Mutating a nanobody against a Brevundimonas head-tail joining protein

The target is a putative head-tail joining protein from Brevundimonas, possibly a single domain of it: MRLGRLDTFIEIVRNGEIGRDEFNTPIYGEAVVVEAMAERVQQSGREYLAADGVQASRRIVFRTHRQPDIRLTDHVRMDGALLNIREVRPVGRLHMELHTEGAAS

The starting binder is a nanobody, numbered sequentially along its chain: EVQLQASGGGLVQPGGSLRLSCAASGITSSILVMSWYRQAPGKQREVVATITRLGTIYYQDSVEGRFTISRDMAKNTVYLQMNSLKPEDTAVYFCNAKARRGGIVDYWGQGTQVTVSS

Modelled complex:
């Protein structure tokens, strides 16, 4: 049960170097760069035509406290699903919106 | 999986202080977020303070500046230091953990009563 507006846990994940092997060769992978509580301020579904038929996707706008250095190539992870970041929009001085899109859950 | 034990409630005069503790046990490496909630009689349960695994902290507006959430990583314990207590803070306080088990699963501790009264 959740009582506050910031009721959704999200992670911002980034692909990049996550370590090195025994030969000092970079290992690339996914890392969590931000953990945040967010409000879902908008959520919608839509369908896309793809090469092999109709695809469904989900647009979600998250409002959270402002975080520096969030990149459009990062992903939002919510409930195990990865969402693409389409826009990072400042909201006032203390907050931001993450406009995301991904597969319907 | 994850078990939570909250403690530290009691009766205190206005302006007083209390420190709540929430000890986590079980598969604590799966915990991503720990929070304190409270529920006053006749009201809905509301989030008071939250701390994430990476250390991001959130407060409800009515408690910011008076309450402090912190943690002891070695003991898997989260604390709520409540200063300058007011009668409006009277409630049952609950510890919550969000943990990864495929998706995100909430675990709740039993409540501890906080009463602020002269």

All structures and binding changes here are computed predictions, and none is measured.

The first variant combines T56I and Y59F in the binder's CDR2. The starting design, which serves as the parent sequence, cannot be placed reliably on the target, so neither original residue has known partners. With this pair, the binder is predicted to bind less readily. Its placement remains uncertain, and the loss cannot be assigned to either mutation.

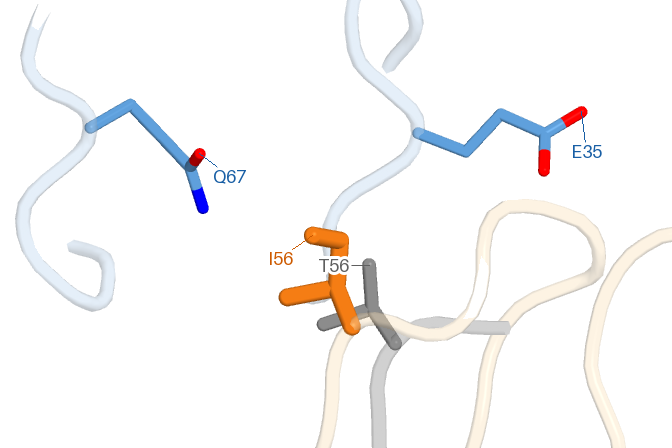
T56I near target E35 and Q67, with the old side chain in gray, the new one in orange and target residues in blue. These views use one predicted model apiece and draw its polar contacts as dashes; only those that persist from model to model count as bonds in the text.

L54S replaces a CDR2 leucine, whose contacts are likewise unknown, with a small polar residue. The mutation compromises predicted affinity. The serine variant finds no dependable position either, so there are no contacts to explain the drop.

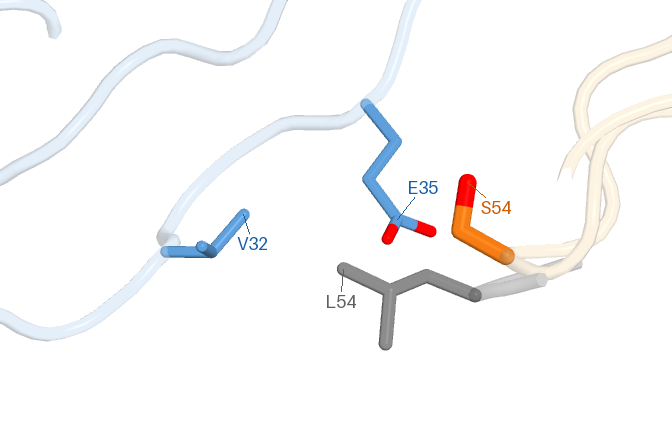
L54S, shown with target V32 and E35.

L54V shortens the same leucine, while K98H replaces a CDR3 lysine with a mostly neutral ring. Neither old residue has an established partner. The pair appears detrimental to modelled binding, and the complex stays unresolved.

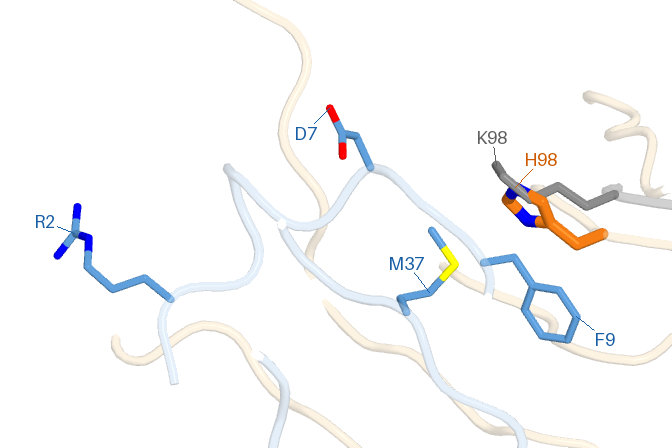
K98H, shown with target R2, D7, F9 and M37.

Y58T removes an aromatic ring from CDR2, and K98Q removes a positive charge from CDR3, again at positions without assigned contacts. Carrying both, the binder is expected to be weaker than the parent sequence. No credible interface emerges to show which change matters.

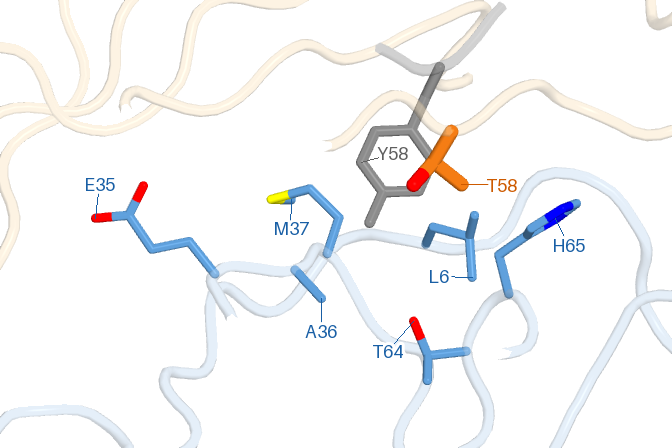
Y58T, shown with target L6, E35, A36, M37, T64 and H65.

L54F puts a larger, aromatic side chain in place of the unanchored CDR2 leucine. The binder is now predicted to engage the target less readily. The extra hydrophobic surface brings no settled binding mode.

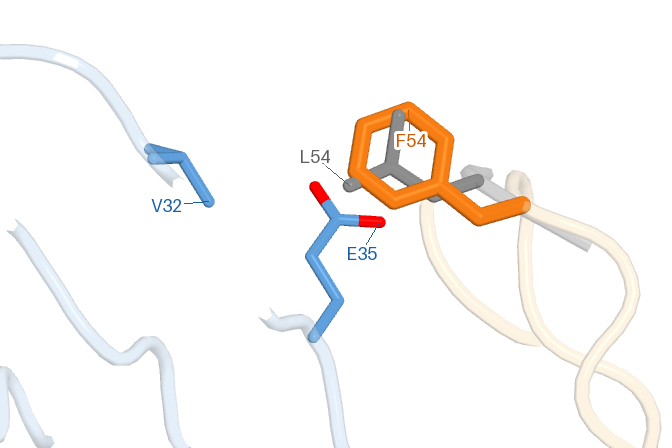
L54F, shown with target V32 and E35.

D106W exchanges a CDR3 aspartate, with no known target neighbors, for a bulky tryptophan. The mutation lowers computed affinity. The binder's position is still in doubt, leaving the cause open.

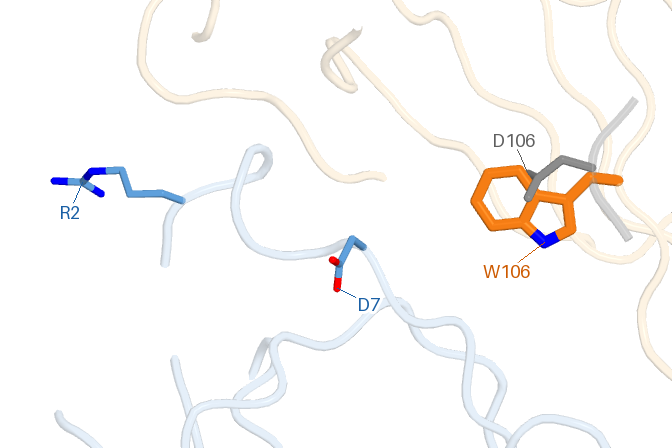
D106W, shown with target R2 and D7.

Y58F removes only the hydroxyl from a CDR2 tyrosine whose partners are undefined in the parent sequence. It appears unfavorable for predicted binding. Without a trustworthy complex, the loss cannot be traced to a particular interaction.

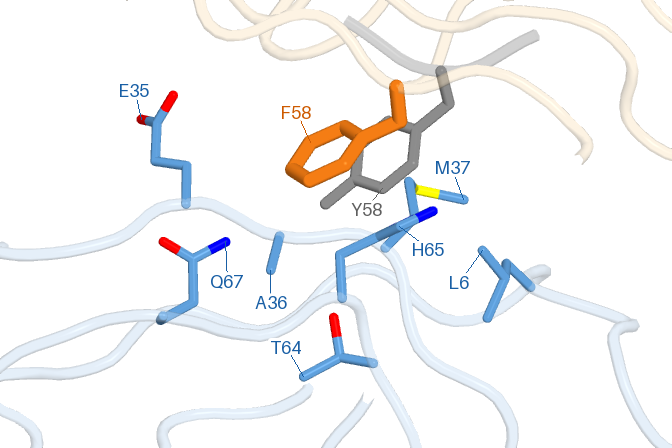
Y58F, shown with target L6, E35, A36, M37, T64, H65 and Q67.

L54R adds a positive charge to CDR2, and R101L takes one from CDR3. Neither original side chain can be located against the target. Carrying the pair, the binder is modelled as weaker than the parent sequence, and it too fails to dock convincingly. The starting design remains the parent.

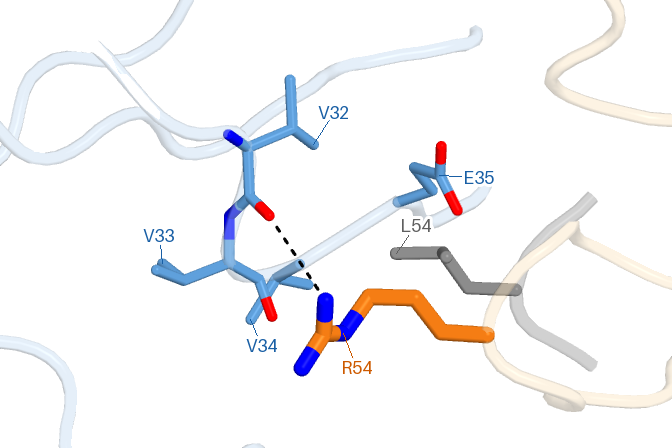
L54R, shown with target V32, V33, V34 and E35.

T50V swaps a hydroxyl for a methyl group at the start of CDR2, where the threonine has no assignable contacts. The binder is now predicted to bind far more readily. A well-defined complex appears, with V50 resting against target L3 and M37. Valine and threonine have nearly the same shape, so the likely benefit is the removal of a polar group from between greasy side chains. This variant becomes the parent sequence.

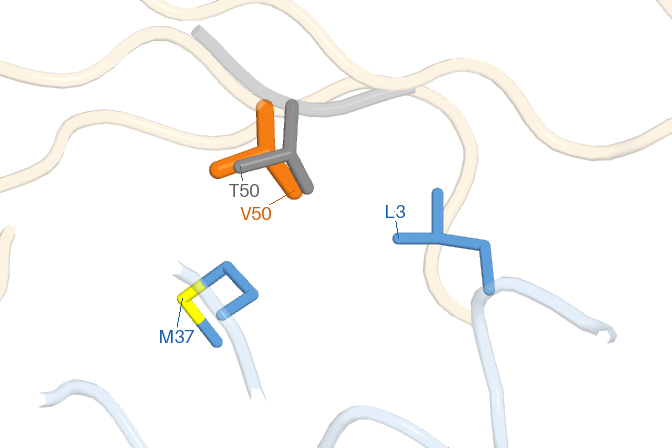
T50V, shown with target L3 and M37.

Next come L54S in CDR2 and I104Y in CDR3. Binder L54 lies against target E35 and hydrogen bonds to it through its own backbone, while binder I104 touches only target D79. Together the mutations greatly boost predicted affinity. S54 keeps the backbone bond. Y104 spreads across target F9, E11, M78 and D79, hydrogen bonds to E11 and the R77 backbone, and uses its own backbone to bond with D79.

CDR2 also shifts. Binder T56 and Y58 reach target M1, and binder I57 pairs backbone to backbone with it. Binder T52 loses its hydrogen bond to target E35, and Y58 leaves target H65. Tyrosine plausibly suits a patch that mixes nonpolar surface with polar groups, but this variant cannot divide the credit between the mutations. Both are carried forward.

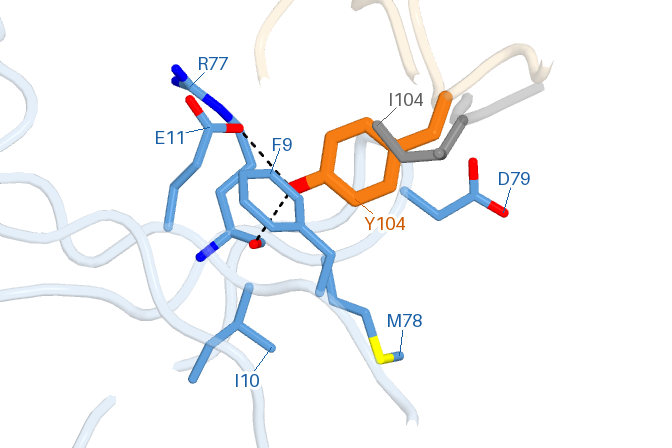
I104Y, shown with target F9, I10, E11, R77, M78 and D79.

S54T adds a methyl group to the CDR2 serine whose backbone bonds to target E35. It appears detrimental to computed binding. T54 retains that bond, so the contacts do not explain the decline. A branched side chain may fit this part of the loop less comfortably.

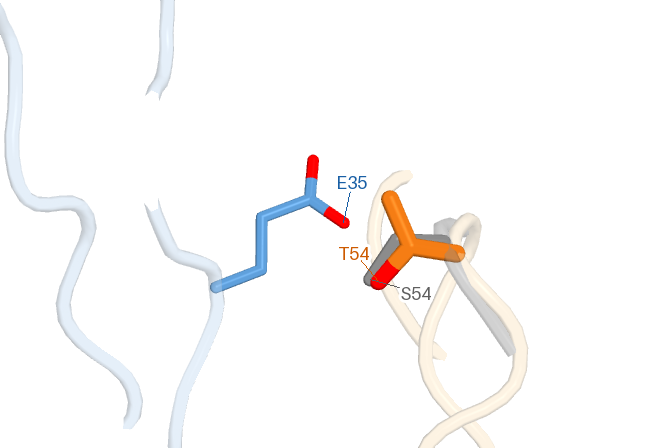
S54T, shown with target E35.

Y58F returns, now in a parent sequence where binder Y58 nestles among target M1, L3, L6 and M37 and hydrogen bonds to the M37 backbone. Carrying it, the binder is expected to be much weaker. F58 still touches target M1, L3 and M37 and picks up H65, but loses L6 and the hydrogen bond. Elsewhere, binder E64 meets target R2. Since only the hydroxyl is removed, it probably serves to fix the ring in place against the target backbone.

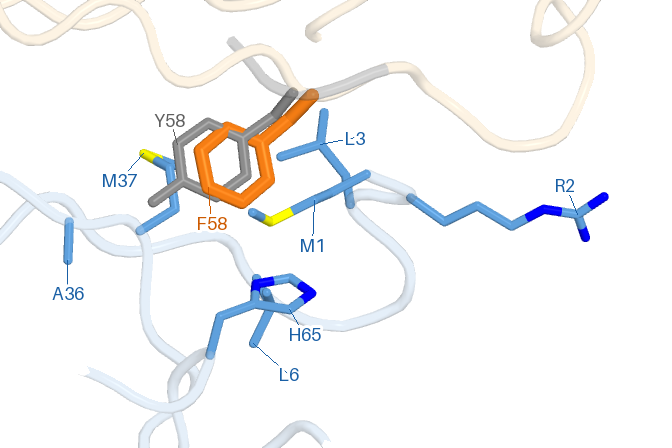
Y58F, shown with target M1, R2, L3, L6, A36, M37 and H65.

Y58V replaces the same tyrosine, with its hydrophobic neighbors and its bond to the target M37 backbone, by a short branched residue. The binder is now predicted to bind much less readily, and it no longer has a reliable position. Valine presumably can neither fill the ring's space nor supply the hydrogen bond. Y58 stays.

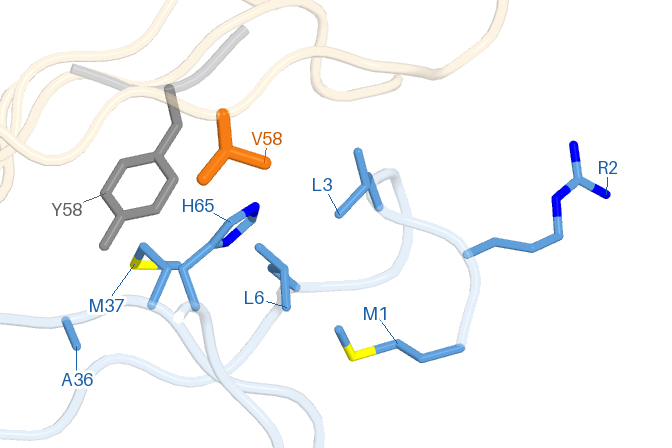
Y58V, shown with target M1, R2, L3, L6, A36, M37 and H65.

V33A trims a CDR1 residue that touches target F9, and T56I makes a CDR2 residue beside target M1 more hydrophobic. The mutations raise predicted affinity. A33 still reaches F9, while I56 contacts both M1 and target V34. Binder S54 also settles against V34, and both it and binder T52 gain hydrogen bonds to the target E35 backbone, although the backbone of binder R53 loses its bond to E35. Isoleucine may bridge the nonpolar neighbors better than threonine, but the alanine could also let the loops sit closer. Both mutations enter the parent sequence.

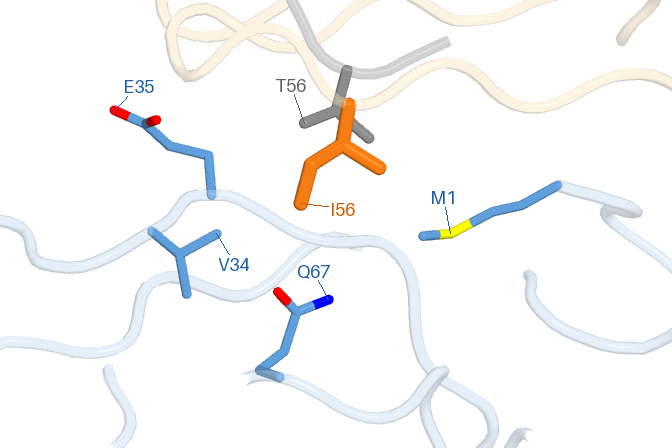
T56I, shown with target M1, V34, E35 and Q67.

Y104S removes the CDR3 ring that covers target F9, E11, M78 and D79 and takes part in hydrogen bonds with E11, R77 and D79. It appears harmful to modelled binding. S104 makes no lasting contact with the target, and a new touch between binder D61 and target R2 does not compensate. Serine has a hydroxyl but evidently lacks the reach and surface to use this patch. This supports a contribution from Y104 itself, and it is retained.

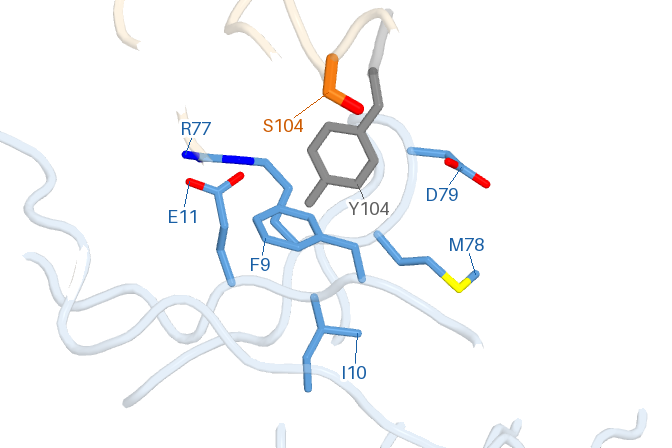
Y104S, shown with target F9, I10, E11, R77, M78 and D79.

R53D and S54V alter adjacent CDR2 residues. Binder R53 forms a salt bridge with target E35, while binder S54 touches target V34 and hydrogen bonds with both the side chain and backbone of E35. Carrying the pair, the binder is predicted to be far weaker than the parent sequence. The defined complex is lost. Aspartate would bring a like charge toward E35, and valine has no hydroxyl to offer it, so either or both could be responsible.

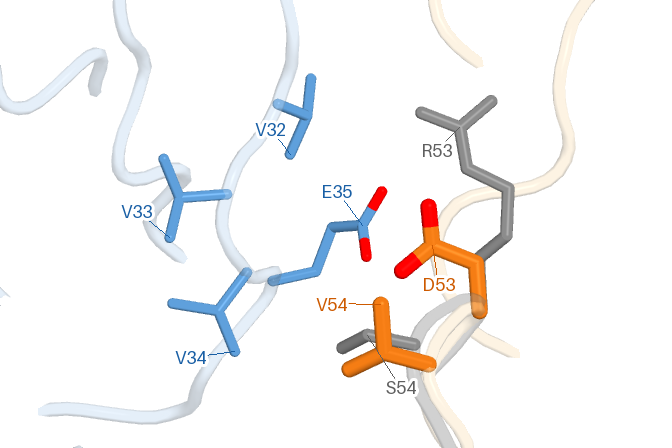
R53D and S54V laid onto the parent's pose, with target V32, V33, V34 and E35.

I56V and Y58W resize two more CDR2 side chains. Binder I56 sits against target M1 and V34. Binder Y58 is surrounded by target M1, L3, L6, A36 and M37 and bonds to the M37 backbone. With these changes, the binder is expected to bind far less readily, and its placement becomes uncertain. Tryptophan is wider than tyrosine and lacks its hydroxyl, which fits the other results at position 58, though the shorter valine may share the blame.

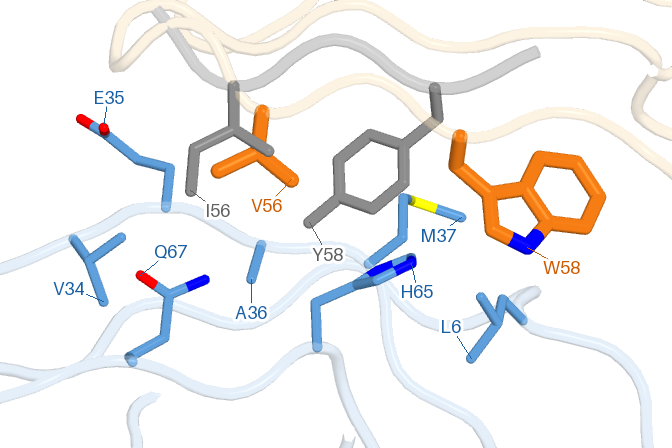
I56V and Y58W, shown with target L6, V34, E35, A36, M37, H65 and Q67.

L32Y enlarges a CDR1 leucine that leans on target F9. The mutation sharply reduces computed affinity. Y32 still touches F9, but CDR2 loosens: binder V50 leaves target L3, S54 leaves target V34, and T52 loses its bond to the target E35 backbone. Binder D61 gains contact with target R2 and a hydrogen bond to the target G4 backbone. The larger ring may tilt the binder, trading central contacts for peripheral ones.

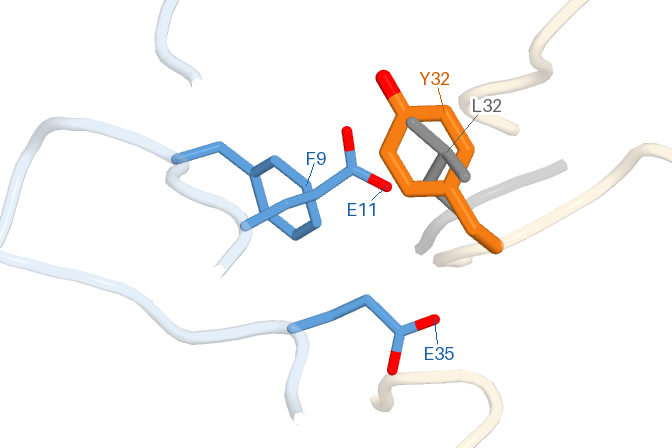
L32Y, shown with target F9, E11 and E35.

R53S and I56K move a positive charge along CDR2. In the parent sequence, R53 makes the salt bridge to target E35, and I56 lies against target M1 and V34. The pair appears detrimental to predicted binding. S53 offers E35 a hydrogen bond in place of the salt bridge. K56 keeps M1 and V34 and adds a hydrogen bond to target Q67, while binder D61 touches target R2. As with L32Y, binder V50 parts from L3, S54 from V34 and T52 from the E35 backbone. The new polar contacts seem not to repay these losses, though the two mutations cannot be judged separately.

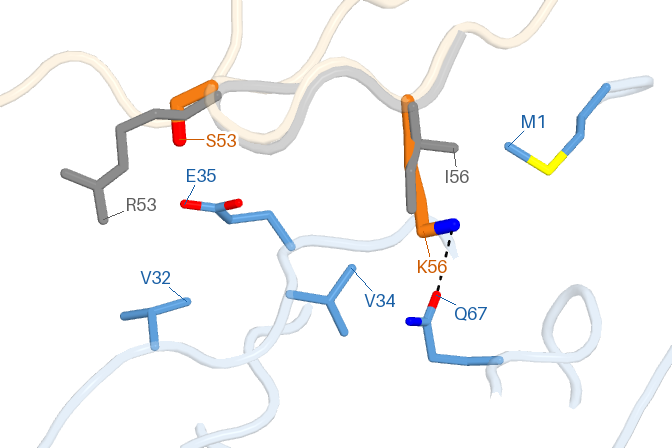
R53S and I56K, shown with target M1, V32, V34, E35 and Q67.

The best design overall carries V33A, T50V, L54S, T56I and I104Y. It has a confidently modelled interface and is predicted to bind far better than the starting nanobody.

Its sequence is: EVQLQASGGGLVQPGGSLRLSCAASGITSSILAMSWYRQAPGKQREVVAVITRSGIIYYQDSVEGRFTISRDMAKNTVYLQMNSLKPEDTAVYFCNAKARRGGYVDYWGQGTQVTVSS

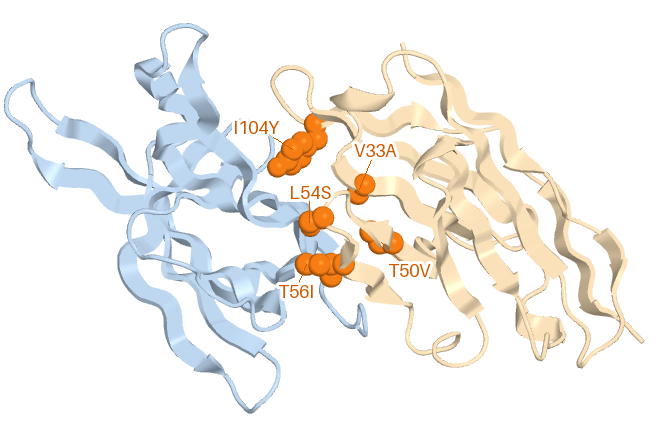
The final complex, with the target in pale blue, the binder in pale orange and side chains that differ from the start as orange spheres.

The predictions favor a binder whose CDR2 covers the nonpolar surface formed by target M1, L3, L6, V34 and M37. This calls for valine at binder position 50 and, less certainly, isoleucine at 56. Position 58 is especially demanding, apparently needing tyrosine for both its ring and its bond to the target M37 backbone. In the model, the backbone of binder I57 pairs with target M1 and that of binder Y59 with M1 and L3, while framework residue V47 touches L3 and E64 forms a salt bridge with target R2.

Around target E35, the predictions favor polar partners: binder T52, a positive R53 and a small, unbranched S54. On the neighboring patch, binder L32, A33 and K98 meet target F9, and binder R100 forms a salt bridge with target E11 despite lying near the like charge of target R77. Binder position 104 favors tyrosine, which combines broad contact with hydrogen bonding around target E11 and R77 to D79.

The computed results argue against replacing Y58, shrinking Y104 to serine, putting a bulky ring at 32 or adding a branch at 54. Giving up the positive charge at 53 also looks unfavorable, although it is only tested alongside other mutations. Context matters as well: L54S and T56I both occur in variants predicted to be weaker before V50 is present, and both belong to the final design.